# Reading the interface of a GrpE minibinder, mutant by mutant

A tyrosine stood out from the long helix of the target, the archaeal nucleotide exchange factor GrpE, offering an aromatic ring for packing and a hydroxyl for hydrogen bonding. Both helices of an 87-residue minibinder touched it. Nothing was measured in a laboratory: every structure and every effect on binding came from a model's prediction.

Target sequence: METAQKEFERWRQRERRLIEALDQVEDERRRLDEELGRVEQQVVYYDHLARDMKKELGRPGLSNLLSSLRKS

Starting binder: SDEDDEGTPAGREARLRARLRASLAEIRLLEVRLRRLSRIIGSTIDLIGERGREAPPGDRAEIARIYRQAEAIADEFARLEARAKAI

Predicted complex (target, then binder):
Amino acid sequence: METAQKEFERWRQRERRLIEALDQVEDERRRLDEELGRVEQQVVYYDHLARDMKKELGRPGLSNLLSSLRKS
Amino acid sequence: SDEDDEGTPAGREARLRARLRASLAEIRLLEVRLRRLSRIIGSTIDLIGERGREAPPGDRAEIARIYRQAEAIADEFARLEARAKAI
């Protein structure tokens, strides 16, 4: 009786900790995935910009390209 | 079916542990993606710097601002990678 009750209480505490750990890990995974997606889009943007700067360097188009980017 | 029954404490624990392992595995995959993107942004930063040294003086301030923005992105990757490794 007492041994079975102690074992059930230990199992219940383990389950609670597992649920909490899972919630934390799932939350972190979701946040990491969202931030990664946003930052990945920024990498694509700056990679494209760097290529455009190379293409426009030394031409009137460079000033126009840079002016259009100052909106941020 | 008996396979999906969570009526036993052992069965419930096994499911929770399997979900935890799957979530941790997904985080490790995100780490791989983070490293790849960090290498790409590093190459992009180098290219922007090279273009800035070649640009007319009138464009230098704006290209320097763009360079710093790209560096901030690389810093974000470093922080995200550290967060993922801590899990």
């Amino acid at each position: 009786m007492e041994t079975a009750q102690k074992e059930f209480e230990r199992w219940r505490q383990r389950e609670r900790r597992l649920i909490e750990a899972l919630d934390q890990v799932e939350d972190e995974r979701r946040r990491l995935d969202e931030e990664l997606g946003r930052v990945e889009q920024q990498v694509v943007y700056y990679d494209h910009l760097a290529r455009d700067m190379k293409k426009e360097l030394g031409r009137p188009g460079l000033s126009n390209l840079l002016s259009s980017l100052r909106k941020s | 079916s008996d396979e999906d029954d969570e009526g036993t404490p052992a069965g419930r624990e096994a499911r929770l542990r399997a979900r935890l392992r799957a979530s941790l595995a997904e985080i490790r995959l995100l780490e791989v993606r983070l490293r790849r993107l960090s290498r790409i942004i590093g190459s992009t930063i180098d290219l922007i710097g090279e273009r800035g040294r070649e640009a007319p003086p009138g464009d230098r301030a704006e290209i320097a601002r763009i360079y710093r923005q790209a560096e901030a992105i690389a810093d974000e990757f470093a922080r995200l990678e550290a967060r993922a490794k801590a899990i």

That tyrosine, the target's Tyr46, lay in a mostly nonpolar stripe that began at Trp11 and was bordered by charged side chains. The binder's first helix followed the stripe, and its second ran back alongside. Each mutant was made from, and compared with, the working design, meaning the best sequence up to that point.

## 1. R12F

R12F, early in the first helix, was predicted to leave binding about the same. The binder's Arg12 had rested against the target's Trp11 and formed a salt bridge with Glu15. Phenylalanine gave up both interactions and packed against the target's Glu15 and Ile19, apparently an even trade. Arginine stayed.

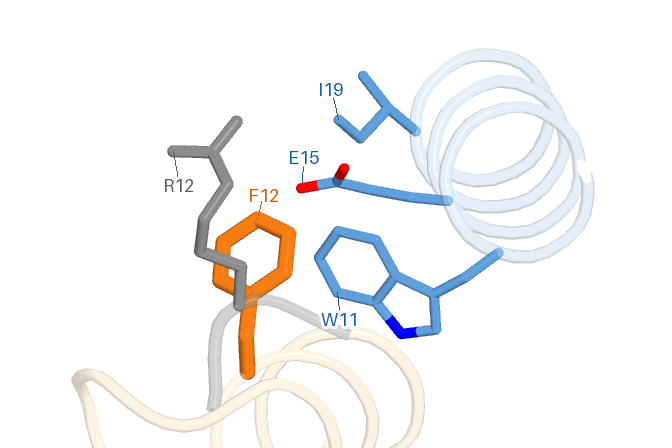
R12F, with the old side chain in gray, the new one in orange and the target's Trp11, Glu15 and Ile19 in blue. Each close-up shows one of several predicted models, with close polar atoms joined by dashes; the text goes by what most predictions agree on, which may be fewer bonds.

## 2. S23Y

Predicted affinity decreased with S23Y in the first helix. The binder's Ser23 had hydrogen-bonded to the target's Glu26, whereas the mutant could not be placed reliably on the target. A large ring may not have fitted where serine did, though no dependable structure showed this. The substitution was dropped.

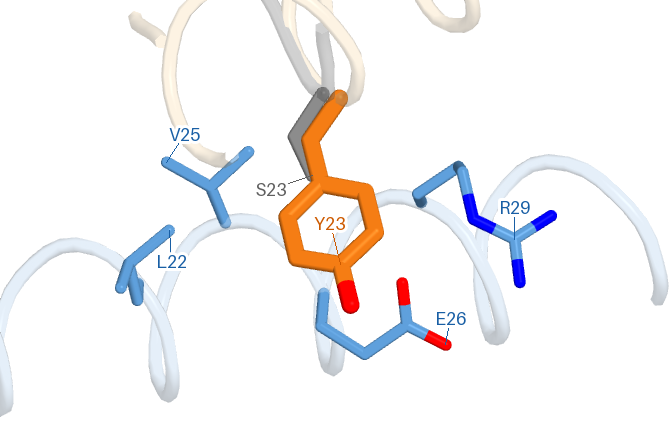
S23Y beside the target's Leu22, Val25, Glu26 and Arg29.

## 3. I66L

I66L, in the second helix, was expected to hurt binding and was not kept. The binder's Ile66 had reached the target's Tyr46, Leu49 and Leu69, but leucine retained only Leu49. These side chains share a size and differ in where they branch, so shape probably mattered here as well as hydrophobicity.

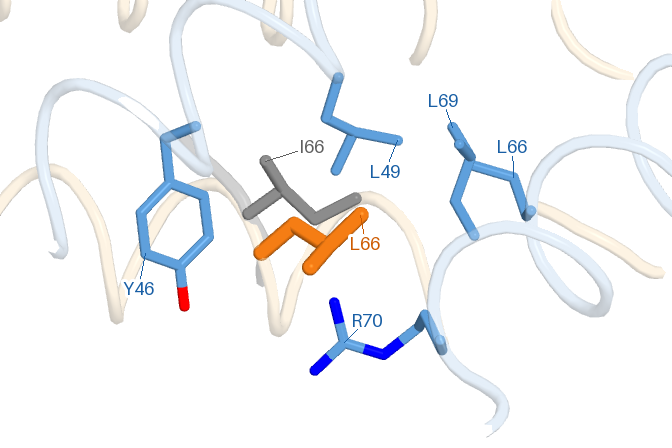
I66L among the target's Tyr46, Leu49, Leu66, Leu69 and Arg70.

## 4. P9I/L16F/T44M

The first-helix mutant P9I/L16F/T44M was predicted to impair binding. Originally, the binder's Pro9 had met the target's Trp11, Leu16 had covered the target's Leu18 and Ile19, and Thr44 had touched the target's Tyr46 and hydrogen-bonded to Asp47.

The mutant adopted a different pose. Its Ile9 lay near the target's Met53 and Leu57, its Phe16 against the target's Tyr46 and neighbours, and its Met44 against the target's Ala21 and Leu22. No single substitution could be blamed for this rearrangement, and all three were discarded.

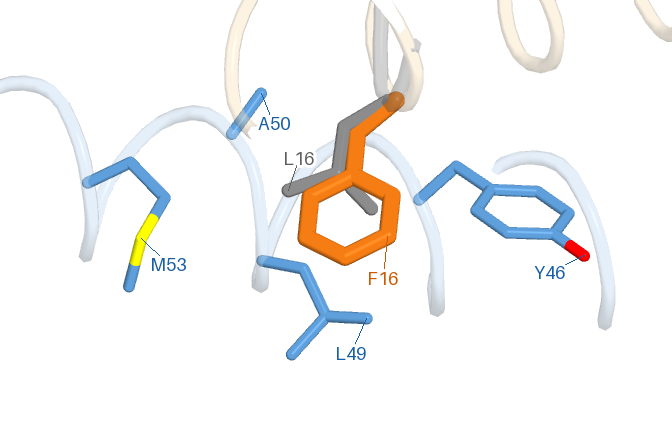
L16F, with the old binder laid onto the new pose, near the target's Tyr46, Leu49, Ala50 and Met53.

## 5. L80K

With L80K, late in the second helix, predicted affinity decreased sharply. The binder's Leu80 had packed against the target's Leu32 and Glu35, and the mutant yielded no trustworthy pose. Although lysine might seem a natural partner for glutamate, the position more likely needed leucine's compact nonpolar surface. Leucine was retained.

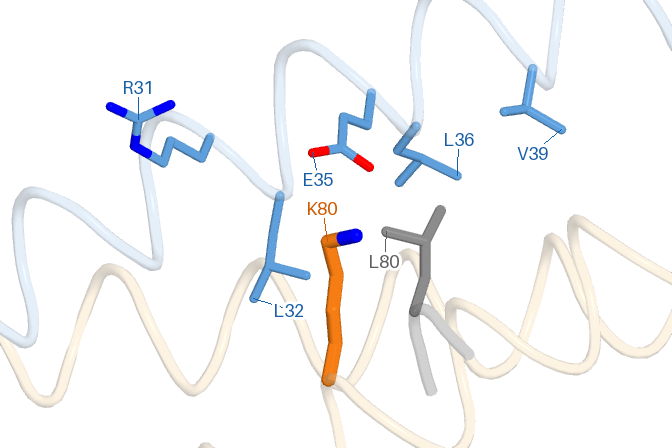
L80K, laid onto the earlier design's pose, near the target's Arg31, Leu32, Glu35, Leu36 and Val39.

## 6. A10F

A10F, near the start of the first helix, was expected neither to help nor to hurt. The binder's Ala10 had only grazed the target's Trp11, and phenylalanine found no consistent partner, so its bulk probably went unused. The binder's Glu13 gained packing against the target's Arg14, but the mutant was not adopted.

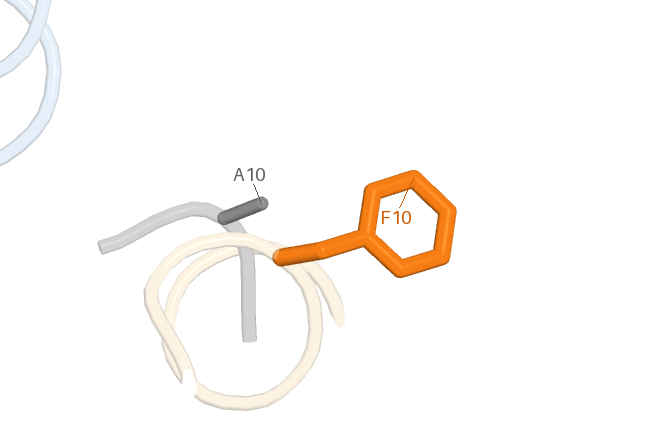
A10F, with no target residue close enough to be drawn.

## 7. R19T

Predicted affinity held steady with R19T in the first helix. Arginine and threonine both lay against the target's Leu22, suggesting that this contact needed neither length nor charge. The working design kept Arg19.

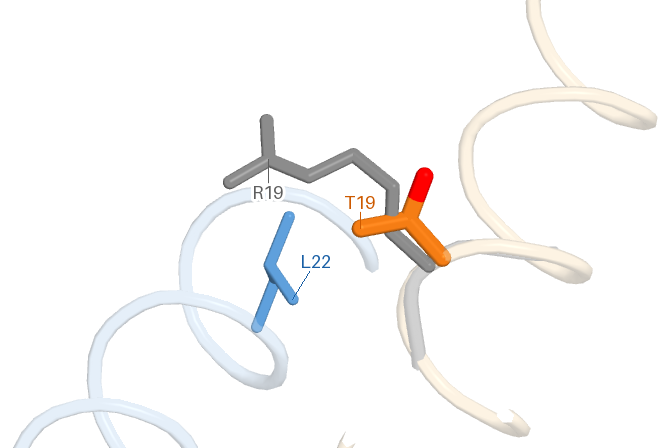
R19T next to the target's Leu22.

## 8. I41Y

I41Y, further along the first helix, was predicted to improve binding. The binder's Ile41 had touched the target's Val43, and tyrosine preserved that contact while extending to Tyr46. The binder's Ile48 and Ala70 also closed against the target's Tyr46, and its Asp59 gained a hydrogen bond to the target's Ser63.

In exchange, the binder's Ile40 left the target's Val43, and its Thr44 and Gln69 lost hydrogen bonds to the target's Asp47 and Tyr46, respectively. Fuller packing around the ring may have outweighed those losses. I41Y entered the working design.

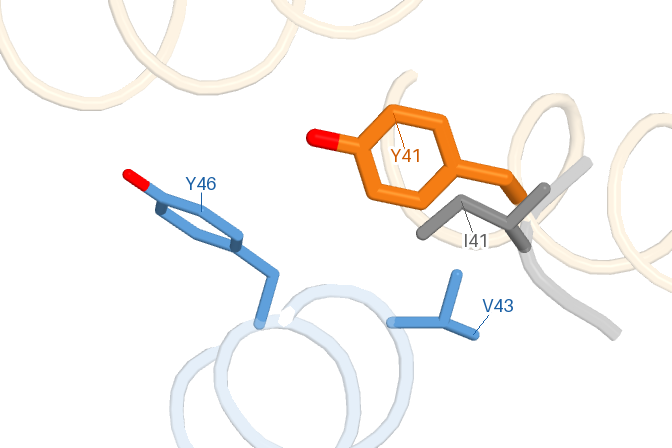
I41Y with the target's Val43 and Tyr46.

## 9. I27Q

I27Q, midway along the first helix, was expected to hurt binding badly. The binder's Ile27 had leaned on the target's Arg29, whereas glutamine merely brushed Arg29 and Leu32. The binder's Leu20 and Ile48 also lost contact with the target's Val25 and Tyr46, respectively. Arginine has a hydrocarbon stem beneath its charge, which isoleucine probably covered better than a polar amide could. Ile27 stayed.

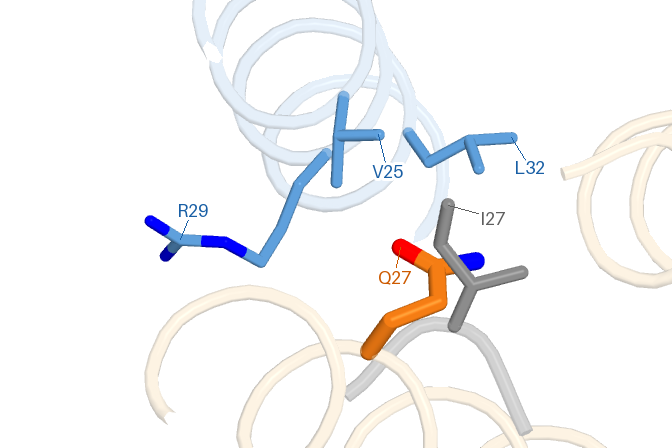
I27Q near the target's Val25, Arg29 and Leu32.

## 10. S23N/T44L/L80Y

Spanning both helices, S23N/T44L/L80Y brought a large decrease in predicted affinity. Locally, the contacts looked reasonable. Serine had by then been only loosely engaged, while the binder's Asn23 touched the target's Val25 and hydrogen-bonded to Arg29. The binder's Leu44 added the target's Val43 to existing contacts with Tyr46 and Asp47, and position 80 exchanged the target's Glu35 for Leu32.

However, the binder shifted, and its Ile48, Arg51 and Ile63 lost packing against the target's Ala50, Lys54 and Met53, respectively. The three larger side chains may together have unseated it, and none was kept.

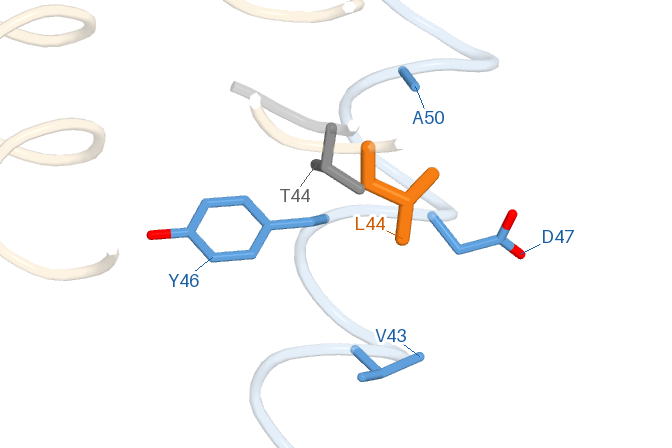
T44L beside the target's Val43, Tyr46, Asp47 and Ala50.

## 11. R51I

Predicted affinity increased with R51I, near the end of the first helix. The binder's Arg51 had packed against the target's Met53 and Lys54, and isoleucine added Ala50. It plausibly suited this patch by supplying nonpolar surface without placing a positive charge beside lysine.

Elsewhere, the binder's Leu37 gained the target's Val39 and Val43, and its Thr44 recovered the hydrogen bond to the target's Asp47, although some packing against Ala21, Tyr46 and Met53 was lost. R51I joined I41Y in the working design.

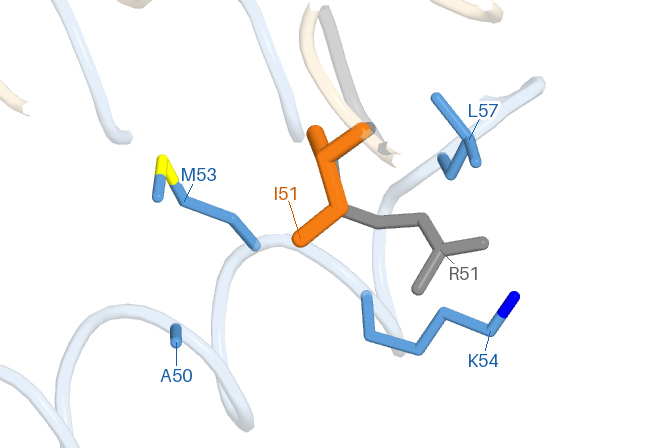
R51I among the target's Ala50, Met53, Lys54 and Leu57.

## 12. Q69E

Q69E, in the second helix, made little difference to predicted binding. Like glutamine, glutamate packed against the target's Tyr46 and hydrogen-bonded to it, consistent with either side chain being able to accept a bond from a hydroxyl. Glutamine remained.

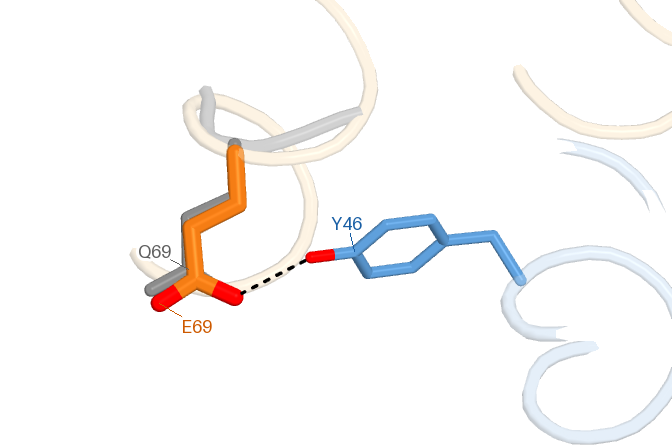
Q69E next to the target's Tyr46.

## 13. I87V

Shortening the binder's last residue with I87V was predicted to be neutral. Valine kept isoleucine's contact with the target's Glu28 and also touched Val25. An extra contact may have counted for little at a flexible chain end, and the substitution was not carried forward.

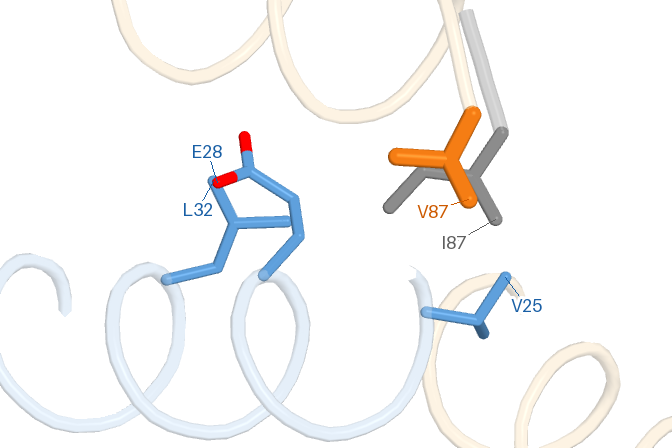
I87V near the target's Val25, Glu28 and Leu32.

## 14. E26D/Q69K/I87L

E26D/Q69K/I87L left predicted affinity essentially unchanged. In the binder's first helix, Asp26 still touched the target's Arg29 but lacked glutamate's salt bridge. The binder's Lys69 lost the hydrogen bond and most of the contact with the target's Tyr46, while its Leu87 stayed against the target's Glu28. Both polar interactions seemed dispensable, though opposing effects could have cancelled. The working design stood.

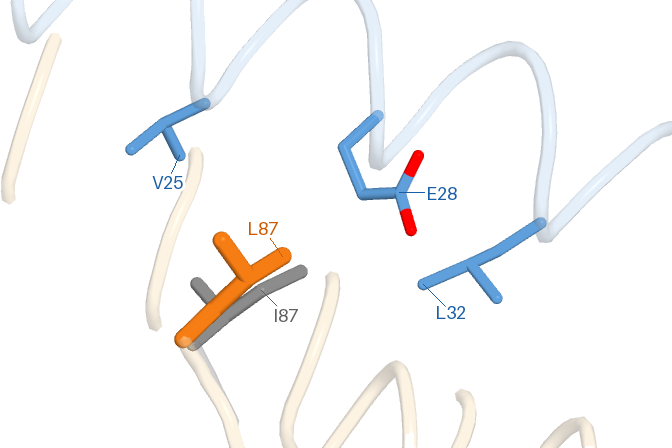
I87L beside the target's Val25, Glu28 and Leu32.

## 15. L34I/Y41I/F77L

L34I/Y41I/F77L, which altered both helices and restored the original residue at position 41, was expected to help binding. The binder's Ile34 kept leucine's contact with the target's Leu36. Its Ile41 held the target's Val43, by then the only residue that tyrosine had been packing against. Its Leu77 kept the target's Val39 but lacked phenylalanine's reach to Val43.

These local contacts did not explain the gain, which may have come from adjustments elsewhere. The binder's Arg36 formed a salt bridge with the target's Glu40, and its Leu37 and Ile63 gained the target's Leu36 and Met53, respectively, while a few other contacts lapsed. All three substitutions were carried forward, with their separate contributions unknown.

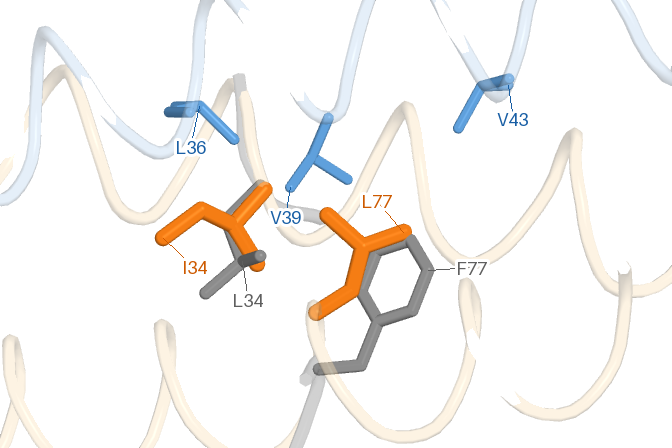
F77L and L34I with the target's Leu36, Val39 and Val43.

## 16. Q69E

On the updated working design, Q69E again had no clear effect on predicted affinity. Packing and hydrogen bonding to the target's Tyr46 both persisted, so the added charge apparently offered nothing. The binder kept Gln69.

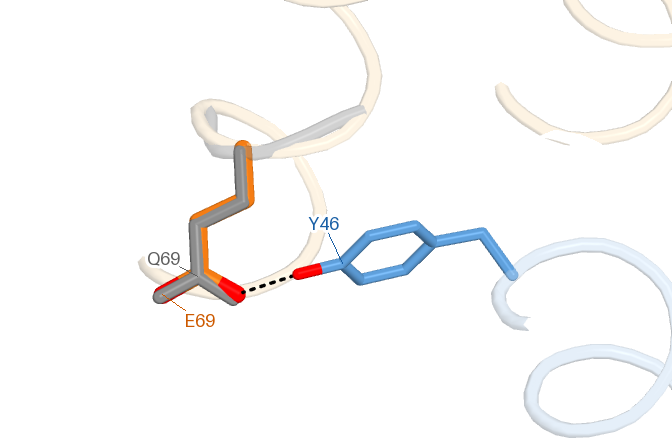
Q69E beside the target's Tyr46.

## 17. R17V/I51Q/A55G

R17V/I51Q/A55G was predicted to impair binding. In the binder's first helix, Val17 stayed against the target's Leu18 and removed a positive charge near Arg14. The binder's Gln51 still touched the target's Met53 and Lys54 and added a hydrogen bond to the backbone of Ala50. In the binder's loop, Ala55 had skimmed the target's Leu57 and Leu62, and glycine skimmed only Leu57.

The binder's Glu50 also lost its salt bridge to the target's Lys54. That loss, greater polarity at position 51 or a looser loop could each have contributed. The mutant was set aside.

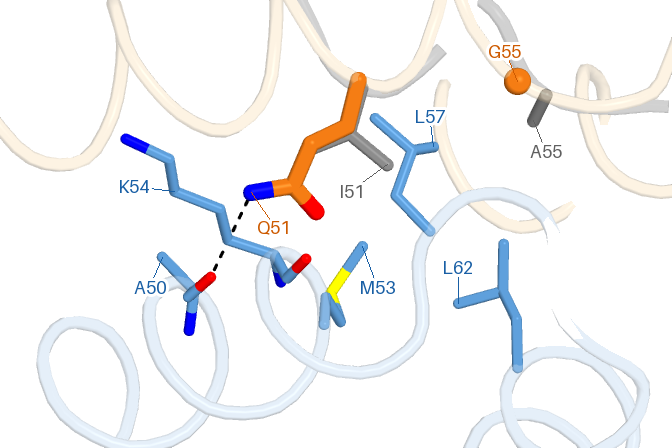
I51Q and A55G near the target's Ala50, Met53, Lys54, Leu57 and Leu62.

## The final design and what this target wants

The best design overall was mutant 15, which differed from the start by L34I/R51I/F77L. It was predicted to bind far better than the starting sequence, and its interface was modelled with confidence.

Final binder: SDEDDEGTPAGREARLRARLRASLAEIRLLEVRIRRLSRIIGSTIDLIGEIGREAPPGDRAEIARIYRQAEAIADELARLEARAKAI

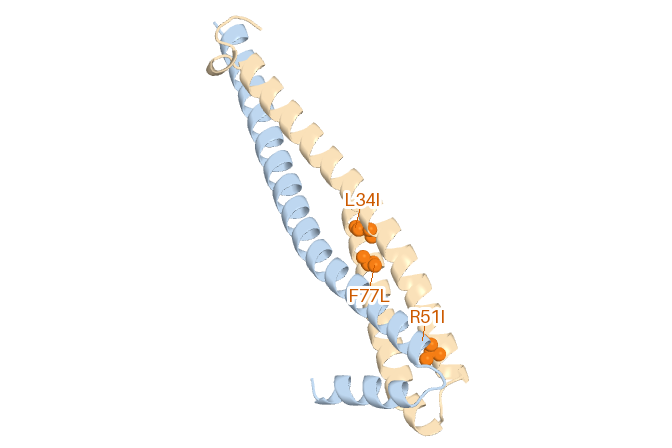
The whole final complex, with the target in pale blue, the binder in pale orange and the side chains that differ from the start as orange spheres.

The predictions favored branched aliphatic side chains along the target's stripe. The clearest cases were the binder's Ile27 against the target's Arg29, Ile51 against the target's Met53 and Lys54, Ile66 against the target's Tyr46 and Leu49, and Leu80 beside the target's Glu35. The binder's Ile34, Ile41 and Leu77 were favored as a set, although tyrosine at 41 had been preferred in an earlier background.

Salt bridges bordered this core, including those from the binder's Arg33 and Arg36 to the target's Glu40, but those two arginines were never varied. Binder positions 10, 12, 19, 26, 69 and 87 tolerated the substitutions tried without predicted benefit.

The predictions argued against glutamine at binder position 27, lysine at 80, leucine at 66 and a bulky ring in place of the small Ser23. They also disfavored both mutants that enlarged three interface residues at once and moved the binder. Overall, they favored close nonpolar fit that kept both helices seated along the target.